# A nanobody against a DUF3489 protein

The target is a DUF3489 domain-containing protein from Rhodobacterales, possibly one domain of a longer chain. Its site comprises helical residues, including Met31, Ala41, Gln42, Leu45, Ala46 and Pro51, and loop residues, including Arg34 and Ala48 through Gln50.

Target sequence: MTNTDIQTANGVSATKAVSPKTTRAAQLRQMLTRKSGATIAQIQLAFAWQPHTARAAISSLRKAGAVVERSDTPKGSVYRIVQEDVPQ

Starting nanobody: EVQLVESGGGLVRAGGSLRLSCAASLRSYGGVFNSAGWFRQDPGKEREFVAAIRISDGSTSYPDSVKGRFTISKDNARNAVYLQMNNLKPEDTAVYYCAVLFIYIYSGKIESYWGQGTQVTVSS

Co-folded model of the target and the binder:
């Protein structure tokens, strides 16, 4: 039996006090479902993302069927997922 | 309530270094810091992302414009976040703002808090 030289920091990184196992997309969806929504800056802070990454993630949620509303405020645009889809 | 105070800005020649500090004053219980970061803004322009650190695991992110020159770090004991800026360029001239993302445990409310900003000026 050959032990491959797995210098796995992966297991160590995964066992550090990291976020829940949910995907980043699921985490973003949960964040935007809150009544307050989130600005791009808040999303960037939450995920340590570039601004275009945050915008791309919102676009991906929209493509997956989420109704993401944008509201303009003095502090910037706030993105919020409008109520769960109503079946027709 | 969270208040943030930035310090460490100033005038420096190109190629020089500065270390920005952001001290958080926490006046309430019932929440956790999720993330902290630095943004910068030229007059008349949108705030530009500079650095972020996730508090739980220390993971960091930087745009290509500063990667390898800037380092964000945290000091949990002092409730502080730092930005080490090396090999500064005139393009780095801006007002630098620190920001934190705070999550209230019981309500689940997400709030961001921002400092007043500190000026960094890099001369040729």
């Amino acid at each position: 039996m050959t032990n491959t030289d797995i210098q796995t920091a992966n297991g160590v990184s995964a066992t550090k006090a990291v976020s829940p196992k949910t995907t980043r997309a699921a985490q973003l969806r949960q964040m935007l479902t809150r009544k307050s929504g989130a600005t791009i800056a808040q999303i960037q802070l939450a995920f340590a993302w570039q601004p275009h990454t945050a915008r791309a993630a919102i676009s991906s949620l929209r493509k997956a069927g989420a109704v993401v509303e944008r509201s303009d405020t003095p502090k910037g645009s706030v993105y919020r997922i409008v109520q769960e889809d109503v079946p027709q | 309530e969270v208040q943030l105070v930035e310090s460490g800005g100033g005038l420096v020649r190109a190629g020089g270094s500065l270390r920005l500090s952001c001290a958080a004053s926490l006046r309430s219980y019932g929440g956790v810091f999720n993330s902290a970061g630095w943004f910068r803004q030229d007059p008349g322009k949108e705030r530009e992302f500079v650095a972020a650190i996730r508090i739980s695991d220390g993971s960091t992110s930087y745009p290509d414009s500063v990667k390898g020159r800037f380092t964000i770090s945290k000091d949990n004991a002092r409730n502080a976040v730092y930005l080490q800026m090396n090999n500064l360029k005139p393009e780095d001239t801006a007002v630098y703002y620190c920001a934190v993302l705070f999550i209230y445990i019981y309500s689940g409310k997400i709030e961001s808090y921002w400092g007043q900003g500190t000026q960094v000026t890099v001369s040729s």

All structures and outcomes here are computed predictions, unverified by measurement. Numbering is sequential along each chain, not by antibody convention, and residues belong to the binder unless marked as the target's. Each step modifies the incumbent, the best design so far.

## Around target Gln42 and Leu45

The first step is Leu101Phe/Ser112Met, in CDR3. Leu101 rests against target Gln42, Leu45 and Ala46, while Ser112 hydrogen-bonds to that glutamine. With these substitutions, binding is likely to be poorer. No reliable pose emerges, so crowding by the ring and loss of the hydrogen bond are only possible causes.

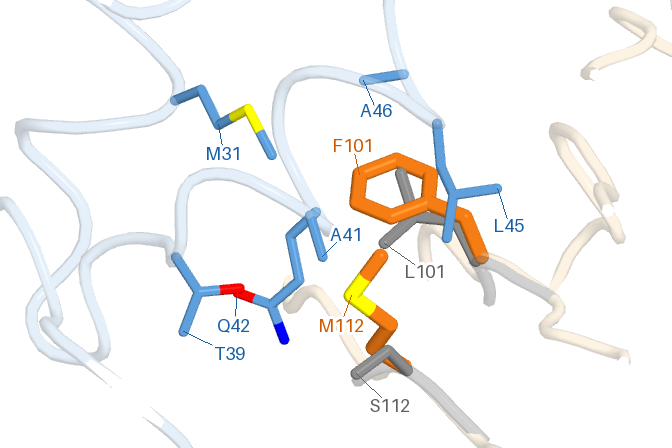
Leu101Phe/Ser112Met on the earlier pose near target Gln42, Leu45 and Ala46, with old side chains gray, new ones orange and target residues blue. These views use one predicted model apiece and draw its polar contacts as dashes; the text counts only contacts that most of the models share.

Ser35Ile/Gly37Leu alters CDR1, where Ser35 lies against target Leu45 and hydrogen-bonds to its backbone, and Gly37 grazes it. The mutant shows greatly diminished predicted binding. Its placement is uncertain, but isoleucine has no hydroxyl, and both side chains may be too large here.

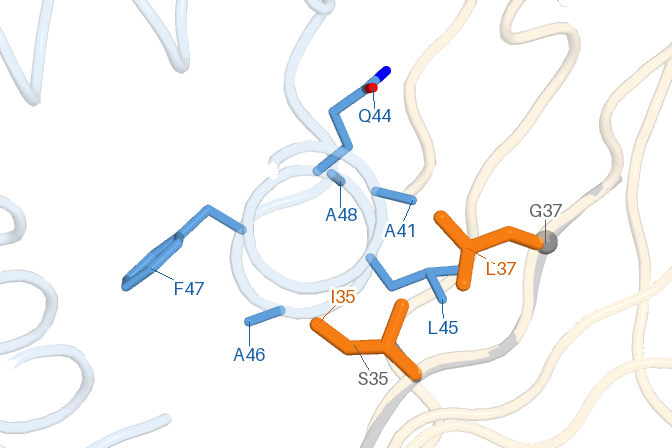
Ser35Ile/Gly37Leu on the earlier pose, near target Leu45 and Ala46.

Gly108Ser/Ser112Glu replaces a glycine whose backbone hydrogen-bonds to target Arg34, and the serine bonded to target Gln42. Once both are in, expected affinity is about unchanged. Ser108 makes no lasting contact, and Glu112 only leans on the glutamine. Gains elsewhere may compensate: Arg54 reaches target Gln27 and Phe47, and Asp57 forms a salt bridge with target Arg24. The starting design stays.

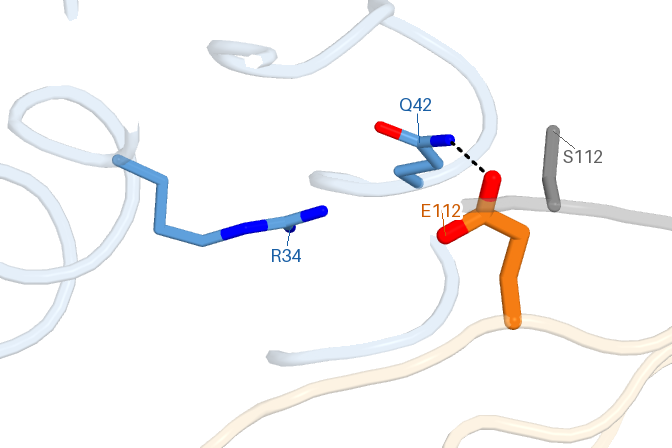
Ser112Glu with target Arg34 and Gln42.

Gly37Phe/Arg54Gln changes the glycine beside target Leu45 and a CDR2 arginine that hydrogen-bonds to the backbone of target Ala46, close to the like-charged target Arg24. The bottom line is much poorer predicted binding, without a dependable pose. Any relief of charge repulsion may be outweighed by bulk at position 37.

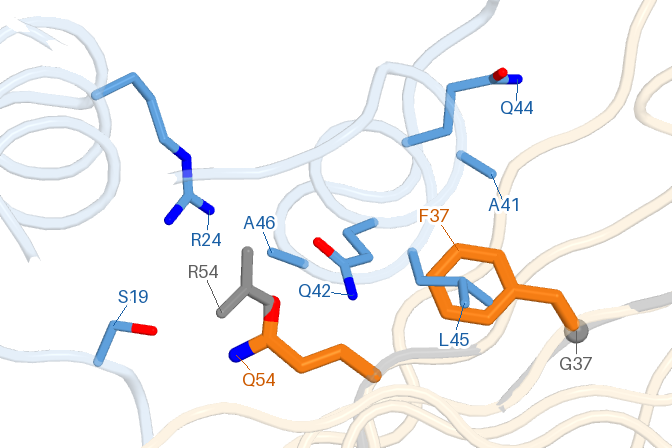
Gly37Phe/Arg54Gln on the earlier pose, near target Arg24, Leu45 and Ala46.

Ser35Val/Leu101Val changes two residues that both touch target Leu45. This variant is predicted to associate less readily than the incumbent, and cannot be placed with confidence. Valine, like isoleucine, lacks the hydroxyl at 35, and at 101 it may fall short of the helix.

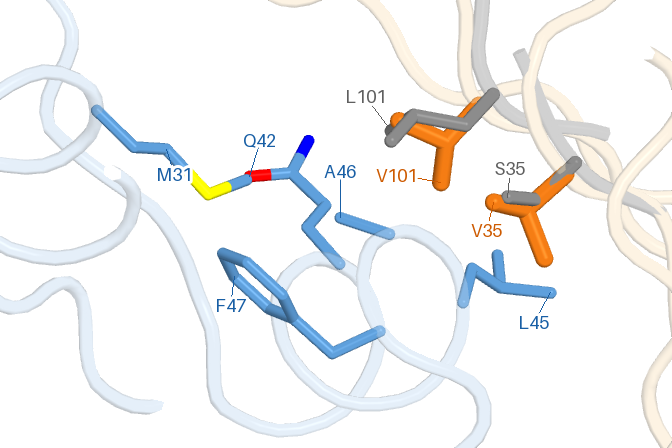
Ser35Val/Leu101Val on the earlier pose, near target Gln42, Leu45 and Ala46.

Ser61Tyr/Leu101His pairs the same leucine with a CDR2 serine that touches target Ala48 and hydrogen-bonds to its backbone. If these substitutions are made, binding is likely to be far poorer. The pose is again unresolved. Tyrosine may overfill the serine's space, and polar histidine may suit the helix's greasy face badly.

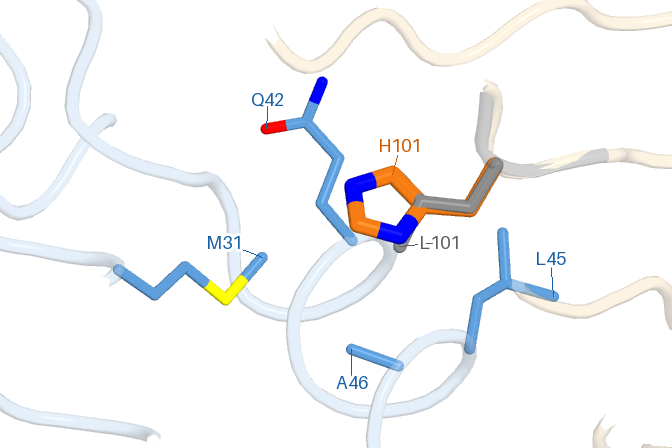
Leu101His on the earlier pose, near target Gln42, Leu45 and Ala46.

## The outer loops and the CDR2 contact

Gly31Met/Ile110Leu changes a CDR1 glycine with no stable target contact and a CDR3 isoleucine lying against target Met31 and Arg34. Predicted binding is enhanced, and this mutant becomes the incumbent. The pose shifts: Leu110 retains only the methionine contact, the binder's own Met31 stays clear of the target, and Arg54 settles against target Ala46 and Phe47. Leucine's different branching may allow better seating, though neither substitution is tested alone.

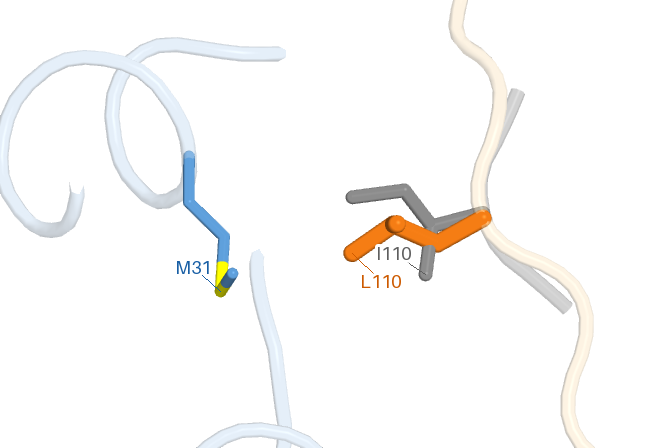
Ile110Leu beside target Met31, with the old binder laid onto the new pose.

Leu26Ile/Tyr106Asp alters CDR1 and CDR3 residues that make no persistent contact. With both in the sequence, affinity is expected to be much the same. The replacements also stay off the target, which probably explains the tolerance, and neither is kept.

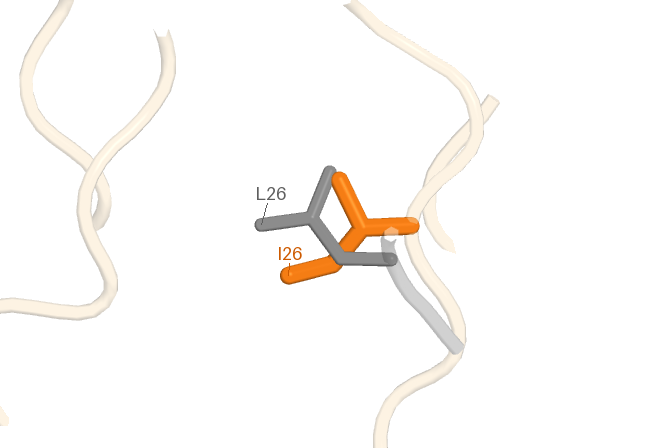
Leu26Ile, with no target residue close enough to draw.

Leu26Asn/Ser61Gln revisits that leucine along with Ser61, which now hydrogen-bonds to the backbone of target Ala48 and Gln50 and touches target Ala48 and Trp49. The net prediction is far poorer binding, with no trustworthy pose. Glutamine is polar too, but may be too long for serine's close backbone contact. An effect of Asn26 on its own loop remains possible.

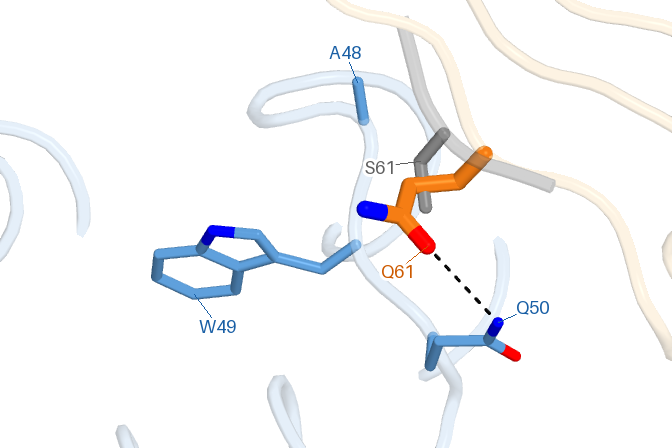
Ser61Gln with target Ala48, Trp49 and Gln50.

Arg54Ala/Ser61Val replaces that serine and the arginine lying across target Ala46, Phe47 and Ala48. The variant is predicted to associate far less readily. In a shifted pose, Ala54 merely brushes target Ala48, Val61 touches the target loop without hydrogen-bonding, and framework Phe49 loses target Trp49. Nonpolar contact at 61 seems unable to make up for the combined losses.

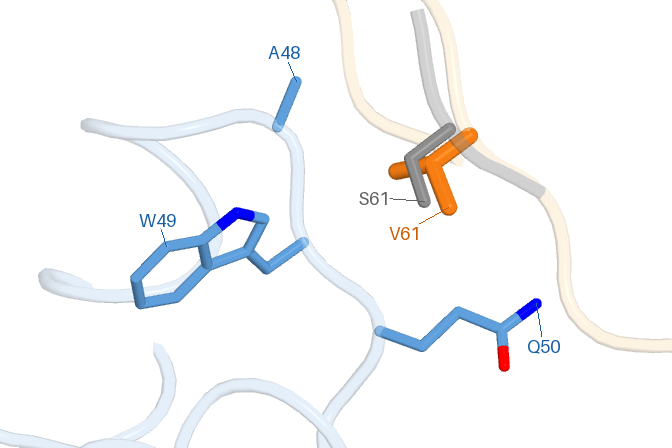
Ser61Val with target Ala48, Trp49 and Gln50.

Tyr106Trp/Ser107Arg changes a CDR3 tyrosine that stays off the target and a serine that skims target Arg34. With this pair, binding is likely to be comparable, so the incumbent stands. Trp106 finds no partner, Arg107 hydrogen-bonds through its backbone to target Arg34, and Ser112 adds packing on target Gln42. An extra contact need not bring a predicted gain.

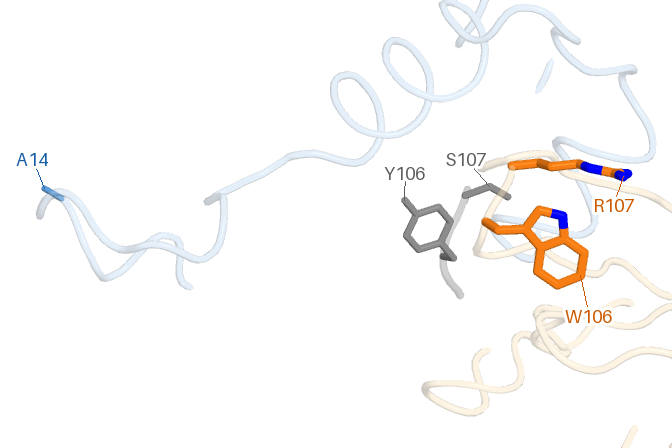
Tyr106Trp/Ser107Arg with target Ala14.

## CDR1 and the flank near target Arg24

Val32Lys/Ala36Gly replaces a CDR1 valine without lasting contacts and an alanine at the fringe of target Leu45. The mutant's predicted binding is enhanced, and both substitutions are carried forward. Lys32 gains no steady partner and Gly36 remains marginal, so the contacts do not explain the improvement.

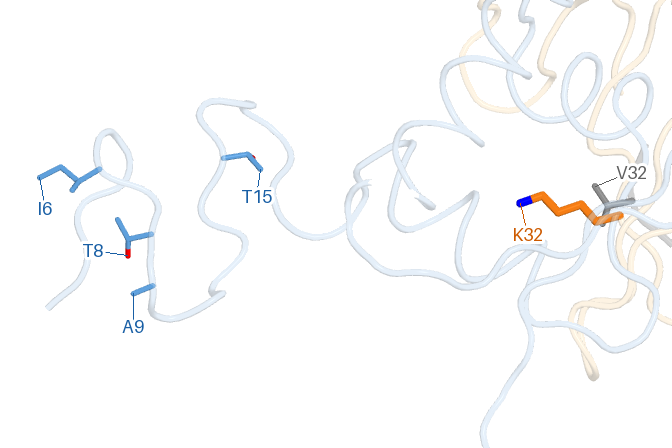
Val32Lys with target Ile6, Thr8, Ala9 and Thr15.

Asn34Thr/Arg54Gln changes a CDR1 asparagine grazing target Ala46 and the arginine, now hydrogen-bonded to target Gln27 and still near target Arg24. Once these are in, expected affinity is lower. Thr34 loses touch, while Gln54 bonds to the backbone of target Ala46 and packs against it and target Phe47. Removing the like charge again brings no net benefit, perhaps because arginine's reach matters more.

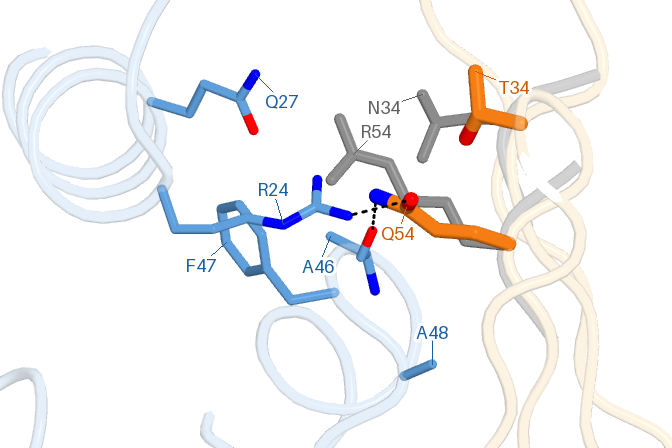
Asn34Thr/Arg54Gln with target Arg24, Gln27, Ala46 and Phe47.

Gly36Glu/Asp57Glu alters the glycine bordering target Leu45 and a CDR2 aspartate salt-bridged to target Arg24. The result is much poorer predicted binding. Glu57 keeps the charge but loses the bridge, suggesting that length matters. Glu36 brings a charge near a hydrophobic residue while hardly touching it, and new contact between Leu110 and target Gln42 does not compensate.

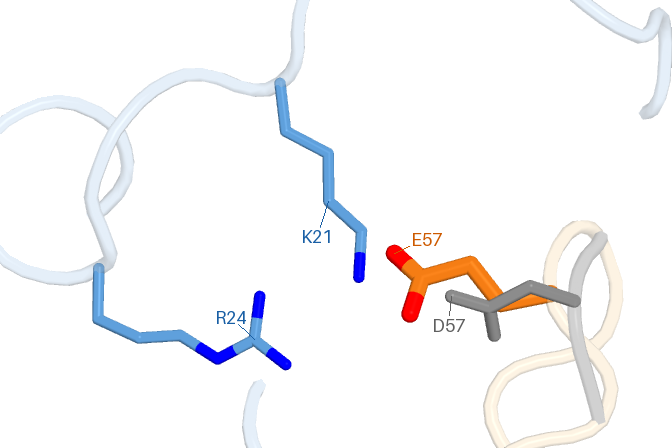
Asp57Glu near target Lys21 and Arg24, with the old binder laid onto the new pose.

## Target Ala48 and Gln42

Thr60Phe/Ser112Asp replaces a CDR2 threonine that just reaches target Ala48 and the serine hydrogen-bonded to target Gln42. This variant is predicted to associate more readily and becomes the incumbent. Asp112 both bonds to and packs against the glutamine, which Leu110 now also touches. Phe60 remains peripheral, and Ser35 and Ser61 lose packing. A short carboxylate may meet the glutamine's amide better than the longer glutamate does, although Phe60 could contribute.

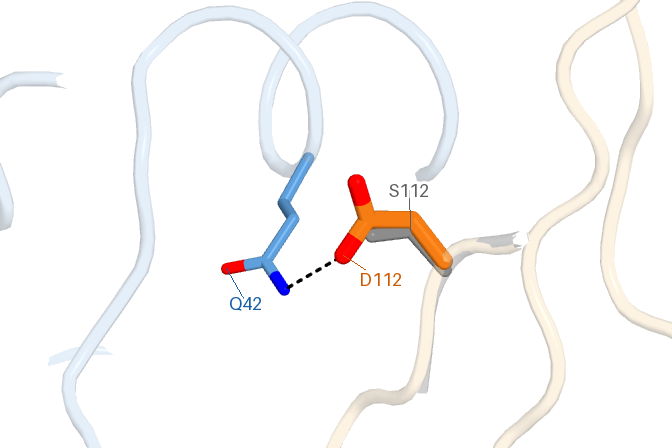
Ser112Asp with target Gln42, the old binder laid onto the new pose.

Ser61Tyr/Leu101Phe changes the serine bonded to the backbone of target Ala48 and the leucine on target Gln42, Leu45 and Ala46. If both are made, binding is likely to be far poorer. The pose shifts, with Phe101 adding target Met31 and Asp112 forming a salt bridge to target Arg34. Tyr61 loses the hydrogen bond and lies on target Trp49, Gln50 and Pro51, all of which the binder's Phe49 gives up. The tyrosine appears to displace an existing contact.

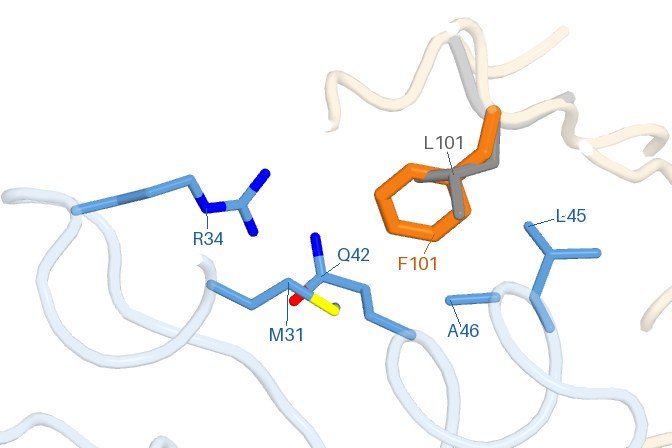
Ser61Tyr's partner substitution, Leu101Phe, near target Met31, Gln42, Leu45 and Ala46, with the old binder laid onto the new pose.

## The whole interface

The best design carries Gly31Met/Val32Lys/Ala36Gly/Thr60Phe/Ile110Leu/Ser112Asp. It has a confidently modelled interface and is predicted to bind far better than the start.

Final nanobody: EVQLVESGGGLVRAGGSLRLSCAASLRSYGMKFNSGGWFRQDPGKEREFVAAIRISDGSFSYPDSVKGRFTISKDNARNAVYLQMNNLKPEDTAVYYCAVLFIYIYSGKLEDYWGQGTQVTVSS

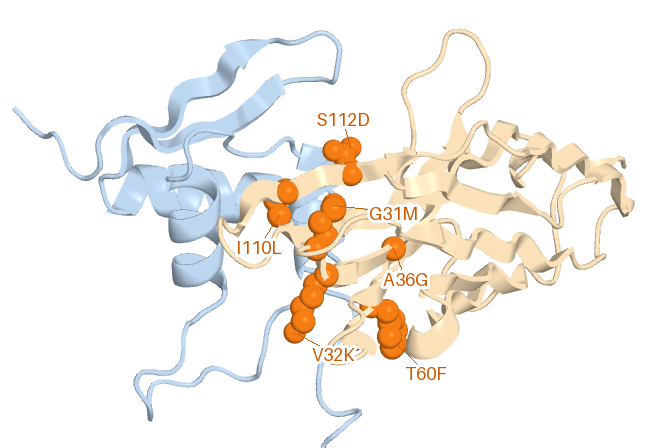
The final complex, target pale blue and binder pale orange, with side chains that differ from the start as orange spheres.

The predictions favor a hydrophobic cover for the target's Ala41 to Ala46 helix, supplied by Phe39, Ala99, Leu101 and Trp114, with Phe49 on target Trp49 through Pro51. Small serines at 35 and 61 hydrogen-bond to the target backbone. Long Arg54 lies along target Ala46 and Phe47, while Leu110 and the short, acidic Asp112 meet target Gln42.

They disfavor larger residues at 35, 37 and 61, rings or valine at 101, shorter side chains at 54, and glutamates at 36 and 57. Because substitutions always come in pairs, these preferences are inferences, firmest at positions 54, 61 and 101, where different replacements repeatedly accompany poorer predicted binding.